The target is phosphocarrier protein HPr from Eubacteriales.

Target sequence: MISRTVTVNNNYGLHARPATFFIQKANSYKSSIWVDKDERRVNAKSLLGVLSLGIEKGMEITLIADGEDESVALDGLAALIETGFNE

Starting antibody Fv, with VH and VL each numbered sequentially: VH: QVQLVESGPEMRKPGESLKISCKTSGYTFKNYHIAWVRQLPGKGLQWMGIINLGESPARYHPSVQGHVTMSTDSSLTTAYLQWSSLKASDTGIYYCARLNTGKEKSNVLDSWGQGTLVTVSS VL: DIQLTQSPDSLAVSLGERATINCKSSQSLFYEPLNKNYLAWYQHKSGQPPKLLFFWASIRASGVSDRFSGSGSGTDFTLTIDNLQAEDVALYYCQHYLGSPKNFGQGTKLEIK

Here is the predicted structure of the unmutated complex.
Amino acid sequence: MISRTVTVNNNYGLHARPATFFIQKANSYKSSIWVDKDERRVNAKSLLGVLSLGIEKGMEITLIADGEDESVALDGLAALIETGFNE
Amino acid sequence: QVQLVESGPEMRKPGESLKISCKTSGYTFKNYHIAWVRQLPGKGLQWMGIINLGESPARYHPSVQGHVTMSTDSSLTTAYLQWSSLKASDTGIYYCARLNTGKEKSNVLDSWGQGTLVTVSS
Amino acid sequence: DIQLTQSPDSLAVSLGERATINCKSSQSLFYEPLNKNYLAWYQHKSGQPPKLLFFWASIRASGVSDRFSGSGSGTDFTLTIDNLQAEDVALYYCQHYLGSPKNFGQGTKLEIK
């Protein structure tokens, strides 16, 4: 189990299409994946879970992964966030 | 300067308990993970597991699961490895190492302790 | 679990010559979307802690001589030491860090011939 903190910088945060892209990417990995915000931890593969965190532009979140591809999962999701979800 | 300083050599008999330490300095303790790596006599380096300093439980290699316990003390910036009941086969050198969580060196062991020799014999 | 097999288990090379150490992974360590291989190399000299040599298969760590090079992709990786020096006598390990557990190869002992 490893973690990495990232800042969300896209205009919509983790809402609407960015949230959909995020959970689709998260679901492509074999590892269990979580998003932690302000001591709340939700399943990164759940759209409702991710939306419940209310993640806006400028907020810092922690990605957590545990499994056989955990490092790949964190790196892939962090890259998606850093590129502004390619859209 | 980043430093990991492990506790000194230990001699024990089978069945005894032991707790060794890895004192860290020169970086922000909670921003990295600590891995434990051992070298048994005549063997290579063996991954033992990792402890996440963000209050997540330790993840153990199957070969040591249930035999060792990893813990931390954030106020002392120290990681610990402990046995409740040592075996002669635990004789070896135990390294702590810092696991990087940043983008550029993600998940590599970039700083190591000097190693703790643990000798378990009758 | 991903297993790493190094070859040879030991080798002896004359001073000034080239040493070559291979590491084979039981599954690909390459992540195409980021173009990265999740492999590291370590040097372990007698009486010292292990030292990181390379990460991402080919990226040299700080303080590592340019006589060392890392190469390979997917399942096959190579550590090369040119112009071998006496201080290069050590055990060398590859390690994957794609996921858990982050297993090491069995190690390769390098000696002067």

All structures and binding effects here are predicted by computation, not measured in a laboratory.

Q: What does VH E55D do to the starting design?

A: Predicted binding is about the same. Neither glutamate nor the shorter aspartate makes steady contact with the target from this CDR-H2 position, so the starting design remains the parent.

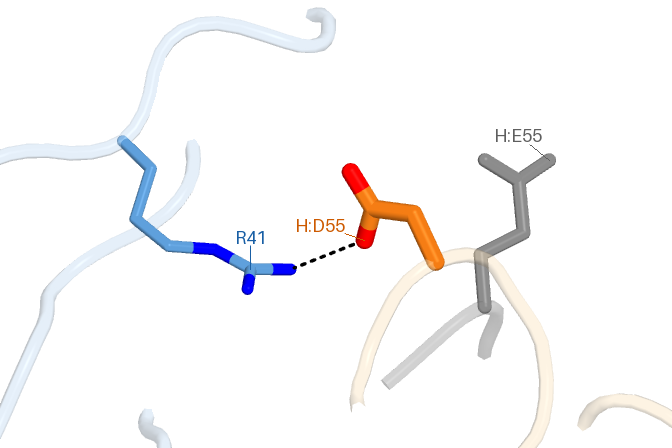
VH E55D is shown with target R41, with the old side chain gray, the new one orange and target residues blue. In every panel, a dashed line is a polar contact in that particular model; the text counts only contacts that most of the models share.

Q: How does VH I50N, also in CDR-H2, compare?

A: This variant is a better predicted binder and becomes the parent. Isoleucine only grazes target M1 and I2, whereas asparagine hydrogen-bonds to the M1 backbone. A similarly sized but polar side chain probably suits the exposed backbone at the target's N-terminus.

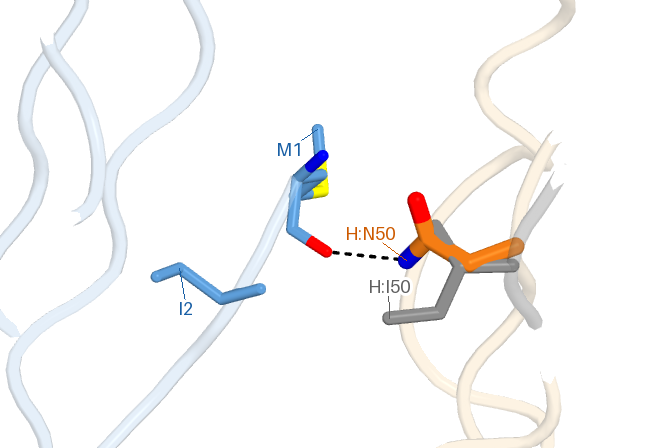
VH I50N is shown with target M1 and I2.

Q: What follows from VL Y38N/Y97D?

A: The result is a far poorer predicted binder, and it is discarded. In the parent, VL Y38 in CDR-L1 rests against target S71, V72 and D75 and hydrogen-bonds to D75, while the backbone of VL Y97 in CDR-L3 bonds to S71. The variant cannot be placed reliably on the target. Losing the rings and adding negative charge near an acidic helix could both contribute.

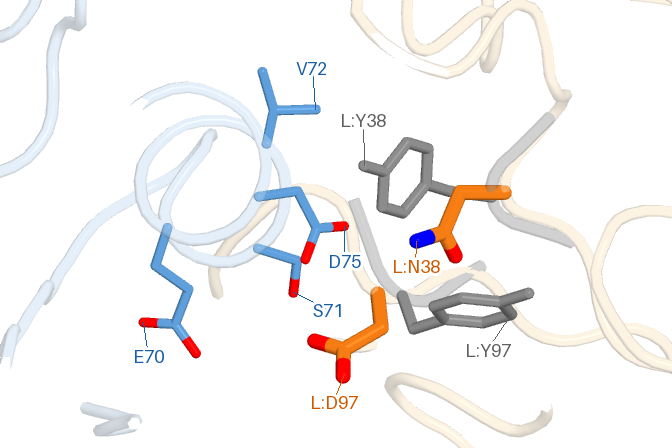
VL Y38N/Y97D is laid onto the parent's pose, with target E70, S71, V72 and D75.

Q: What happens with VH T101R in CDR-H3?

A: Predicted binding hardly moves, and the parent stays. Threonine lies against target I2 and hydrogen-bonds to the S3 backbone, while its own backbone bonds to R4. Arginine keeps the S3 backbone bond and adds another to S3, but gives up I2 and R4. The exchange appears even.

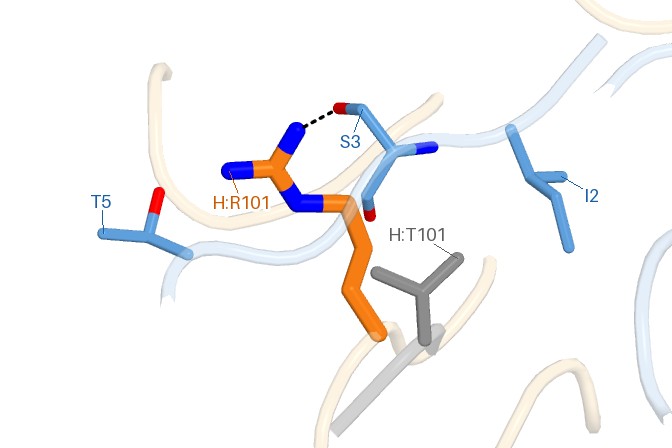
VH T101R is shown with target I2, S3 and T5.

Q: How does VH E55L/VL Y38P fare?

A: It is a much poorer predicted binder and is dropped. In this model of the parent, VH E55 pairs with target R41 but also sits near the like-charged D36. VL Y38 covers S71, V72 and D75. The variant has no dependable binding arrangement. Proline lacks tyrosine's ring surface and hydroxyl, and both variants without VL Y38 suffer, although neither isolates its role.

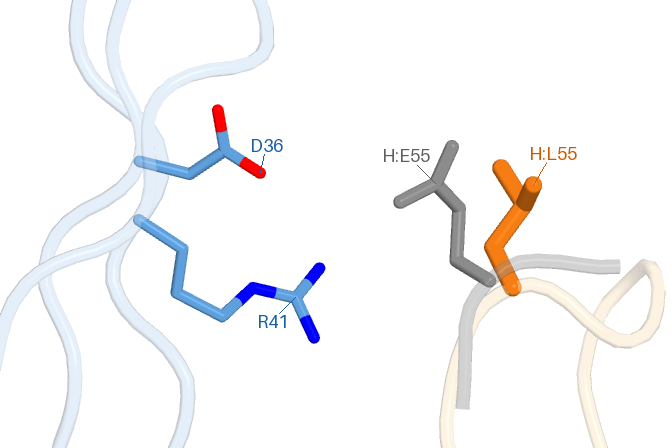
VH E55L is laid onto the parent's pose, with target D36 and R41.

Q: What is the effect of VL K102R in CDR-L3?

A: Arginine gives a better predicted binder, which becomes the parent. It retains lysine's salt bridge with target E70 and adds a hydrogen bond to S71. Its broad guanidinium group offers more donors, which likely lets it serve both residues.

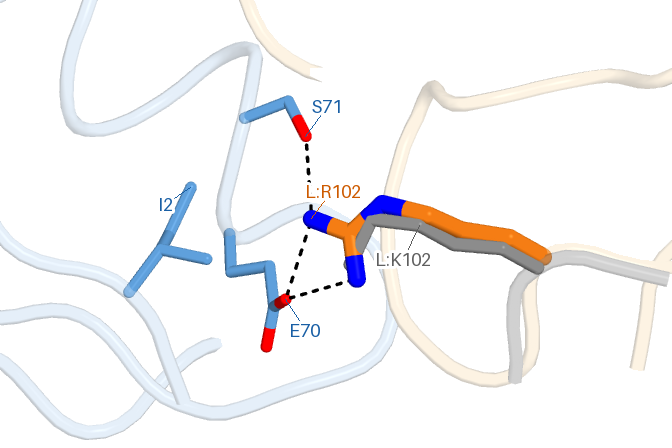
VL K102R is shown with target I2, E70 and S71.

Q: What does VH E55D do in this parent?

A: It is neither a better nor a poorer predicted binder, and is not kept. Glutamate has no steady contact here, while aspartate forms a salt bridge with target R41. That pairing comes and goes between models, suggesting that it contributes little.

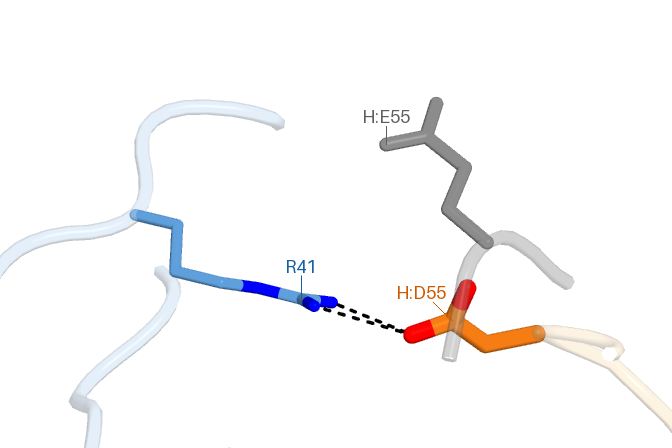
VH E55D is shown with target R41.

Q: How does VL G99P in CDR-L3 turn out?

A: This is a far poorer predicted binder, so glycine stays. VL G99 skims the target from G67 to S71, between binder residues that hydrogen-bond through their backbones. With proline, the complex is no longer modelled with confidence. Its rigid ring may crowd this close approach or distort the loop.

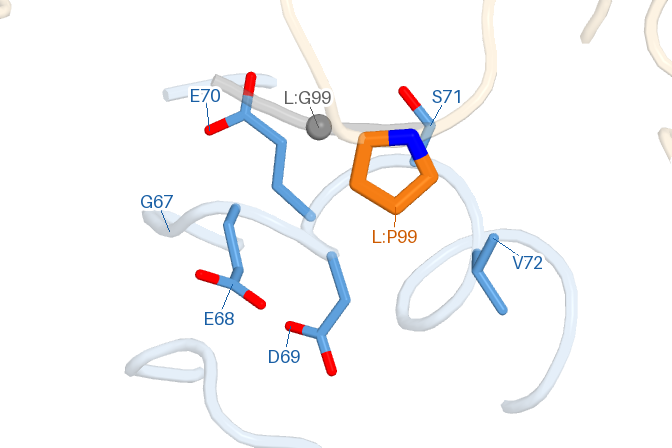
VL G99P is shown with target G67, E68, D69, E70, S71 and V72.

Q: What comes of VL Y31L/S100K?

A: The pair makes a much poorer predicted binder and is set aside. VL Y31 in CDR-L1 hydrogen-bonds to target Y29 and packs against Y29, V72 and G76, but leucine retains only V72. In CDR-L3, VL S100 bonds to E70 and, backbone to backbone, to G67. Lysine trades those bonds for packing on both residues and a salt bridge with D66. The new charge pair apparently cannot offset the combined losses.

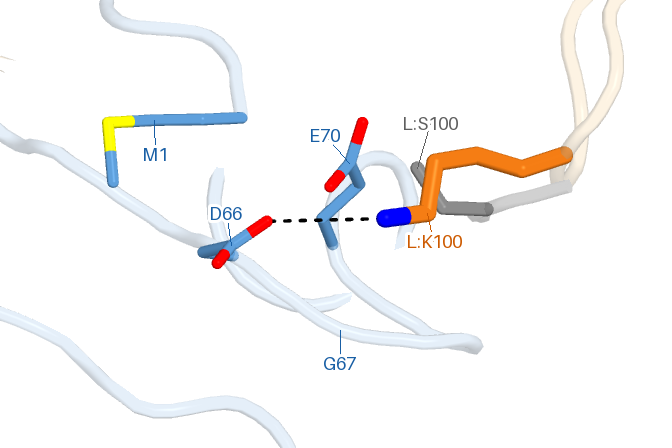
VL S100K is shown with target M1, D66, G67 and E70.

Q: What about VL Y97H?

A: Predicted binding is essentially unchanged, and the parent stands. Both residues bond to target S71 through their own backbone, which probably explains the tolerance. VH H33 loses its bond to the target's S3 backbone without evident cost.

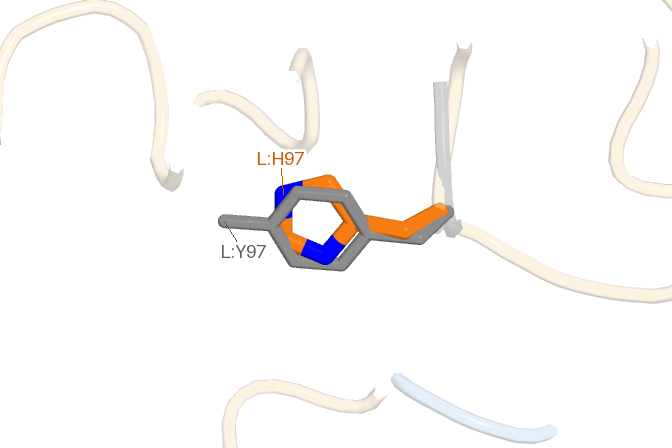
VL Y97H is shown, with no target residue close enough to draw.

Q: How does VH S56D/VL L34Y compare?

A: The variant is a poorer predicted binder and is not retained. In CDR-H2, aspartate keeps serine's contact with target M1 and gains a salt bridge with R41. In CDR-L1, tyrosine keeps leucine's packing on D75, bonds to its backbone and reaches A79. VL Y38 loses its own packing on D75, but the contacts, mostly gains, do not clearly explain the decline.

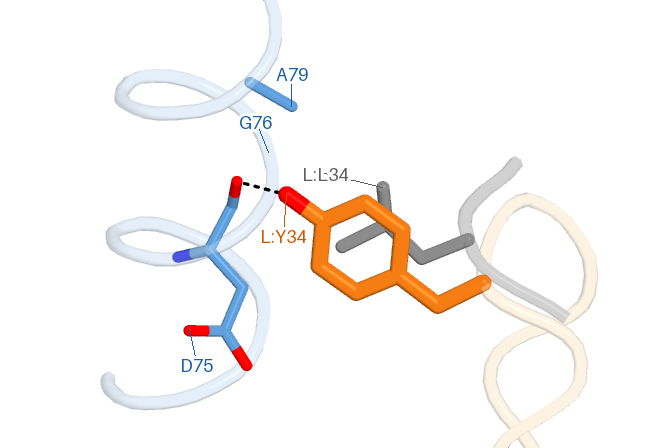
VL L34Y is shown with target D75, G76 and A79.

Q: What does VH L99I/VL P33R do?

A: It yields a poorer predicted binder, leaving the parent in place. VH L99 in CDR-H3 brushes target I2, while isoleucine has no lasting contact. VL P33 in CDR-L1 just reaches target K25. Arginine there bonds to the G76 backbone but brings positive charge near K25, and VL Y31 stops packing on Y29. Repulsion or a loosened loop may be responsible, though the VH substitution could also matter.

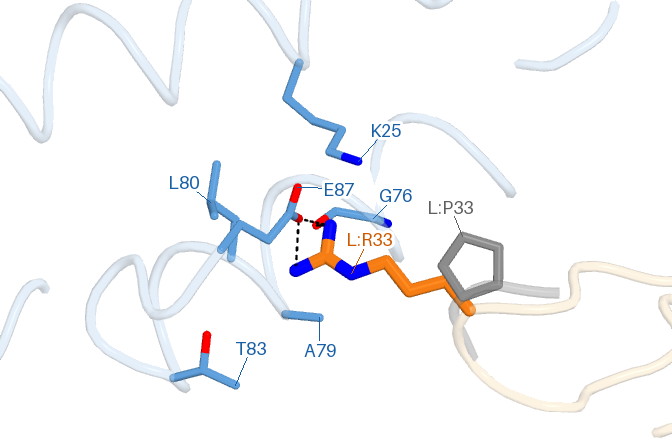
VL P33R is shown with target K25, G76, A79, L80, T83 and E87.

Q: What is the outcome of VH T101D/VL G99S?

A: A far poorer predicted binder results, and it is discarded. Aspartate loses threonine's packing on target I2 and its bond to the S3 backbone, while serine, like glycine, touches the target only lightly. Elsewhere, VH K103 loses its salt bridge with E82, VH N107 its bond to S71, and VL Y31 its packing on Y29. The disruption is widespread and cannot be assigned to either substitution.

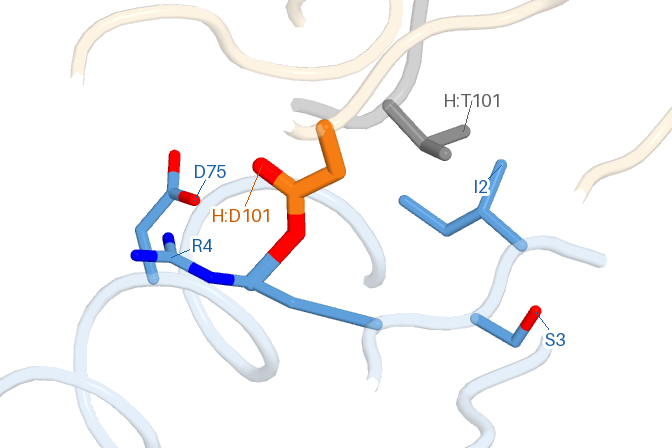
VH T101D is shown with target I2, S3, R4 and D75.

Q: How does VH S56T/VL L98Y perform?

A: Together they make a better predicted binder, and both pass into the new parent. Threonine packs on target M1 as serine does. In CDR-L3, tyrosine keeps leucine's packing on D69 and V72 and the backbone-to-backbone bond with S71, though another bond to S71 disappears. The larger side chains may fit these surfaces more fully, but the contacts do not settle why, or which substitution helps.

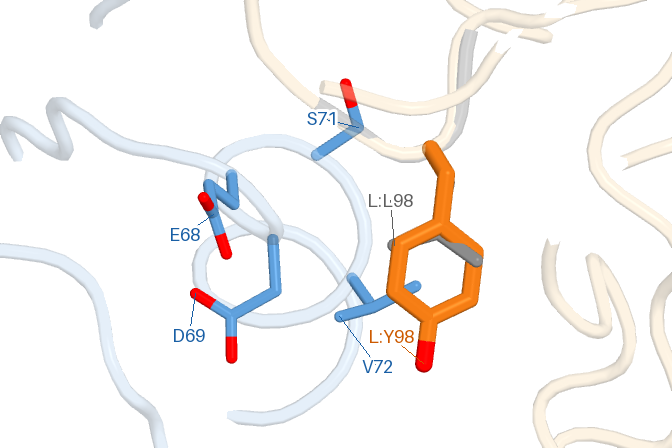
VL L98Y is shown with target E68, D69, S71 and V72.

Q: What happens with VL R102E?

A: Glutamate makes a poorer predicted binder, so arginine stays. The salt bridge with target E70 and the bond to S71 give way to a like charge beside E70. VH contacts also shift from target M1 and I2 toward R4. Arginine outperforms both lysine and glutamate here, suggesting a preference for positive charge with ample hydrogen-bond donors.

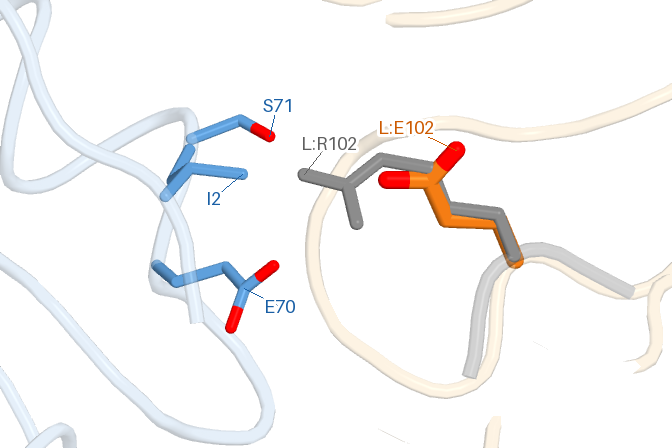
VL R102E is shown with target I2, E70 and S71.

Q: What results from VL Y97R/G99L?

A: This variant is a poorer predicted binder and is dropped. Arginine preserves the backbone bond to target S71. Leucine packs on D69, which glycine only skims, but VL Y98 loses that contact. VH R59 gains a salt bridge with E70, while VH N50 loses its bond to M1. Added bulk may shift the fit, consistent with the other glycine replacements, though VL Y97R could share the cost.

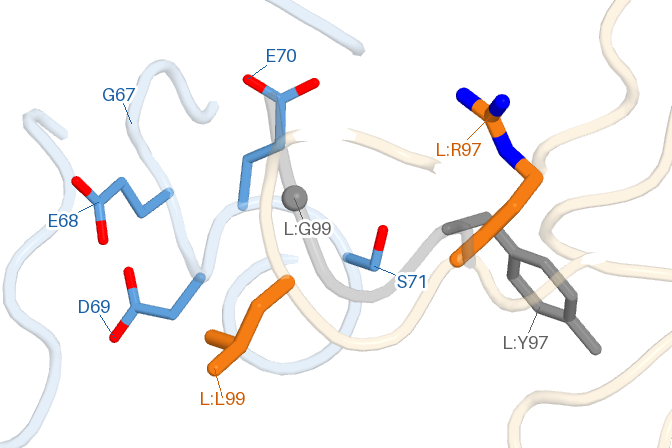
VL Y97R/G99L is shown with target G67, E68, D69, E70 and S71.

Q: How does VL S100A fare?

A: It is a comparable predicted binder, and the parent is kept. Alanine loses serine's hydrogen bond to target E70 but preserves the backbone bond with G67. The hydroxyl therefore seems dispensable.

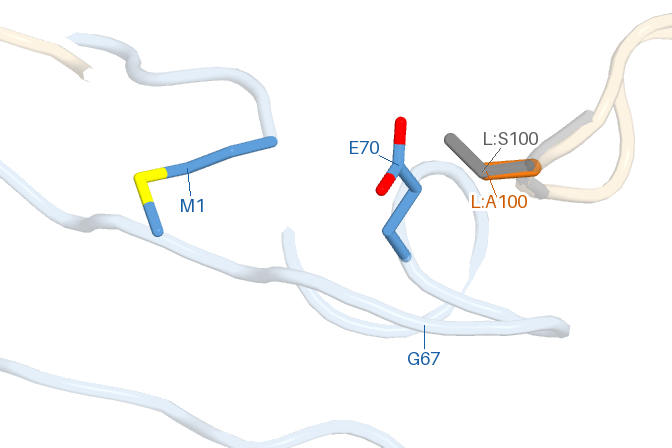
VL S100A is shown with target M1, G67 and E70.

Q: What does VH N31E in CDR-H1 change?

A: Predicted binding stays about level, and the substitution is not kept. Asparagine lies against target R4 and bonds to the T5 backbone, whereas glutamate makes no steady contact. VH T101 also loses its bond to S3. The contacts do not explain why these losses cost so little.

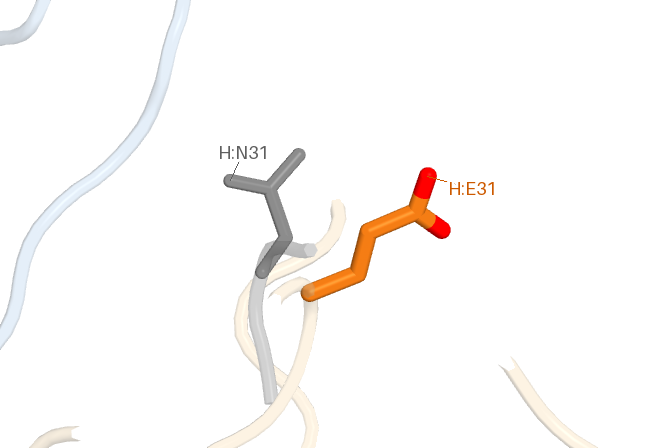
VH N31E is shown with the parent laid onto the variant's pose and no target residue close enough to draw.

The best design carries VH I50N/S56T and VL L98Y/K102R. It is a far better predicted binder than the starting design, and its interface is modelled with confidence.

Final sequence: VH: QVQLVESGPEMRKPGESLKISCKTSGYTFKNYHIAWVRQLPGKGLQWMGNINLGETPARYHPSVQGHVTMSTDSSLTTAYLQWSSLKASDTGIYYCARLNTGKEKSNVLDSWGQGTLVTVSS VL: DIQLTQSPDSLAVSLGERATINCKSSQSLFYEPLNKNYLAWYQHKSGQPPKLLFFWASIRASGVSDRFSGSGSGTDFTLTIDNLQAEDVALYYCQHYYGSPRNFGQGTKLEIK

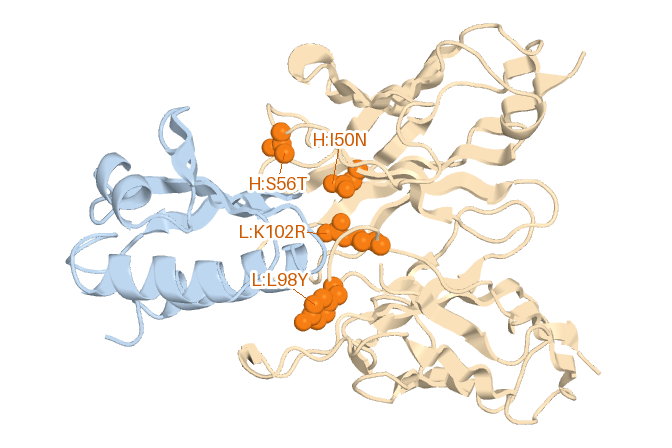
The final complex shows the target in pale blue and the binder in pale orange, with side chains that differ from the start as orange spheres.

The predictions favor a binder that holds two regions of HPr. Along the target's N-terminal M1 to T5, they favor hydrogen bonds to the backbone, from asparagine at VH 50 and from VH H33 and T101, with VH T56 against M1 and VH R59 pairing with nearby D66. Along target G67 to G76, they favor arginine at VL 102 for E70 and S71, and tyrosines at VL 31, 38 and 98 around V72, although those tyrosines are tested only in paired substitutions. CDR-L3 binds closely through its backbone, with glycine preferred at VL 99 and some latitude at VL 97 and 100.

The predictions argue against acidic side chains near target E70, replacing VL G99, and giving up the CDR-L1 tyrosines. Less certainly, they discourage positive charge near target K25 and aspartate at VH 101. An added salt bridge to target R41 brings no evident predicted benefit.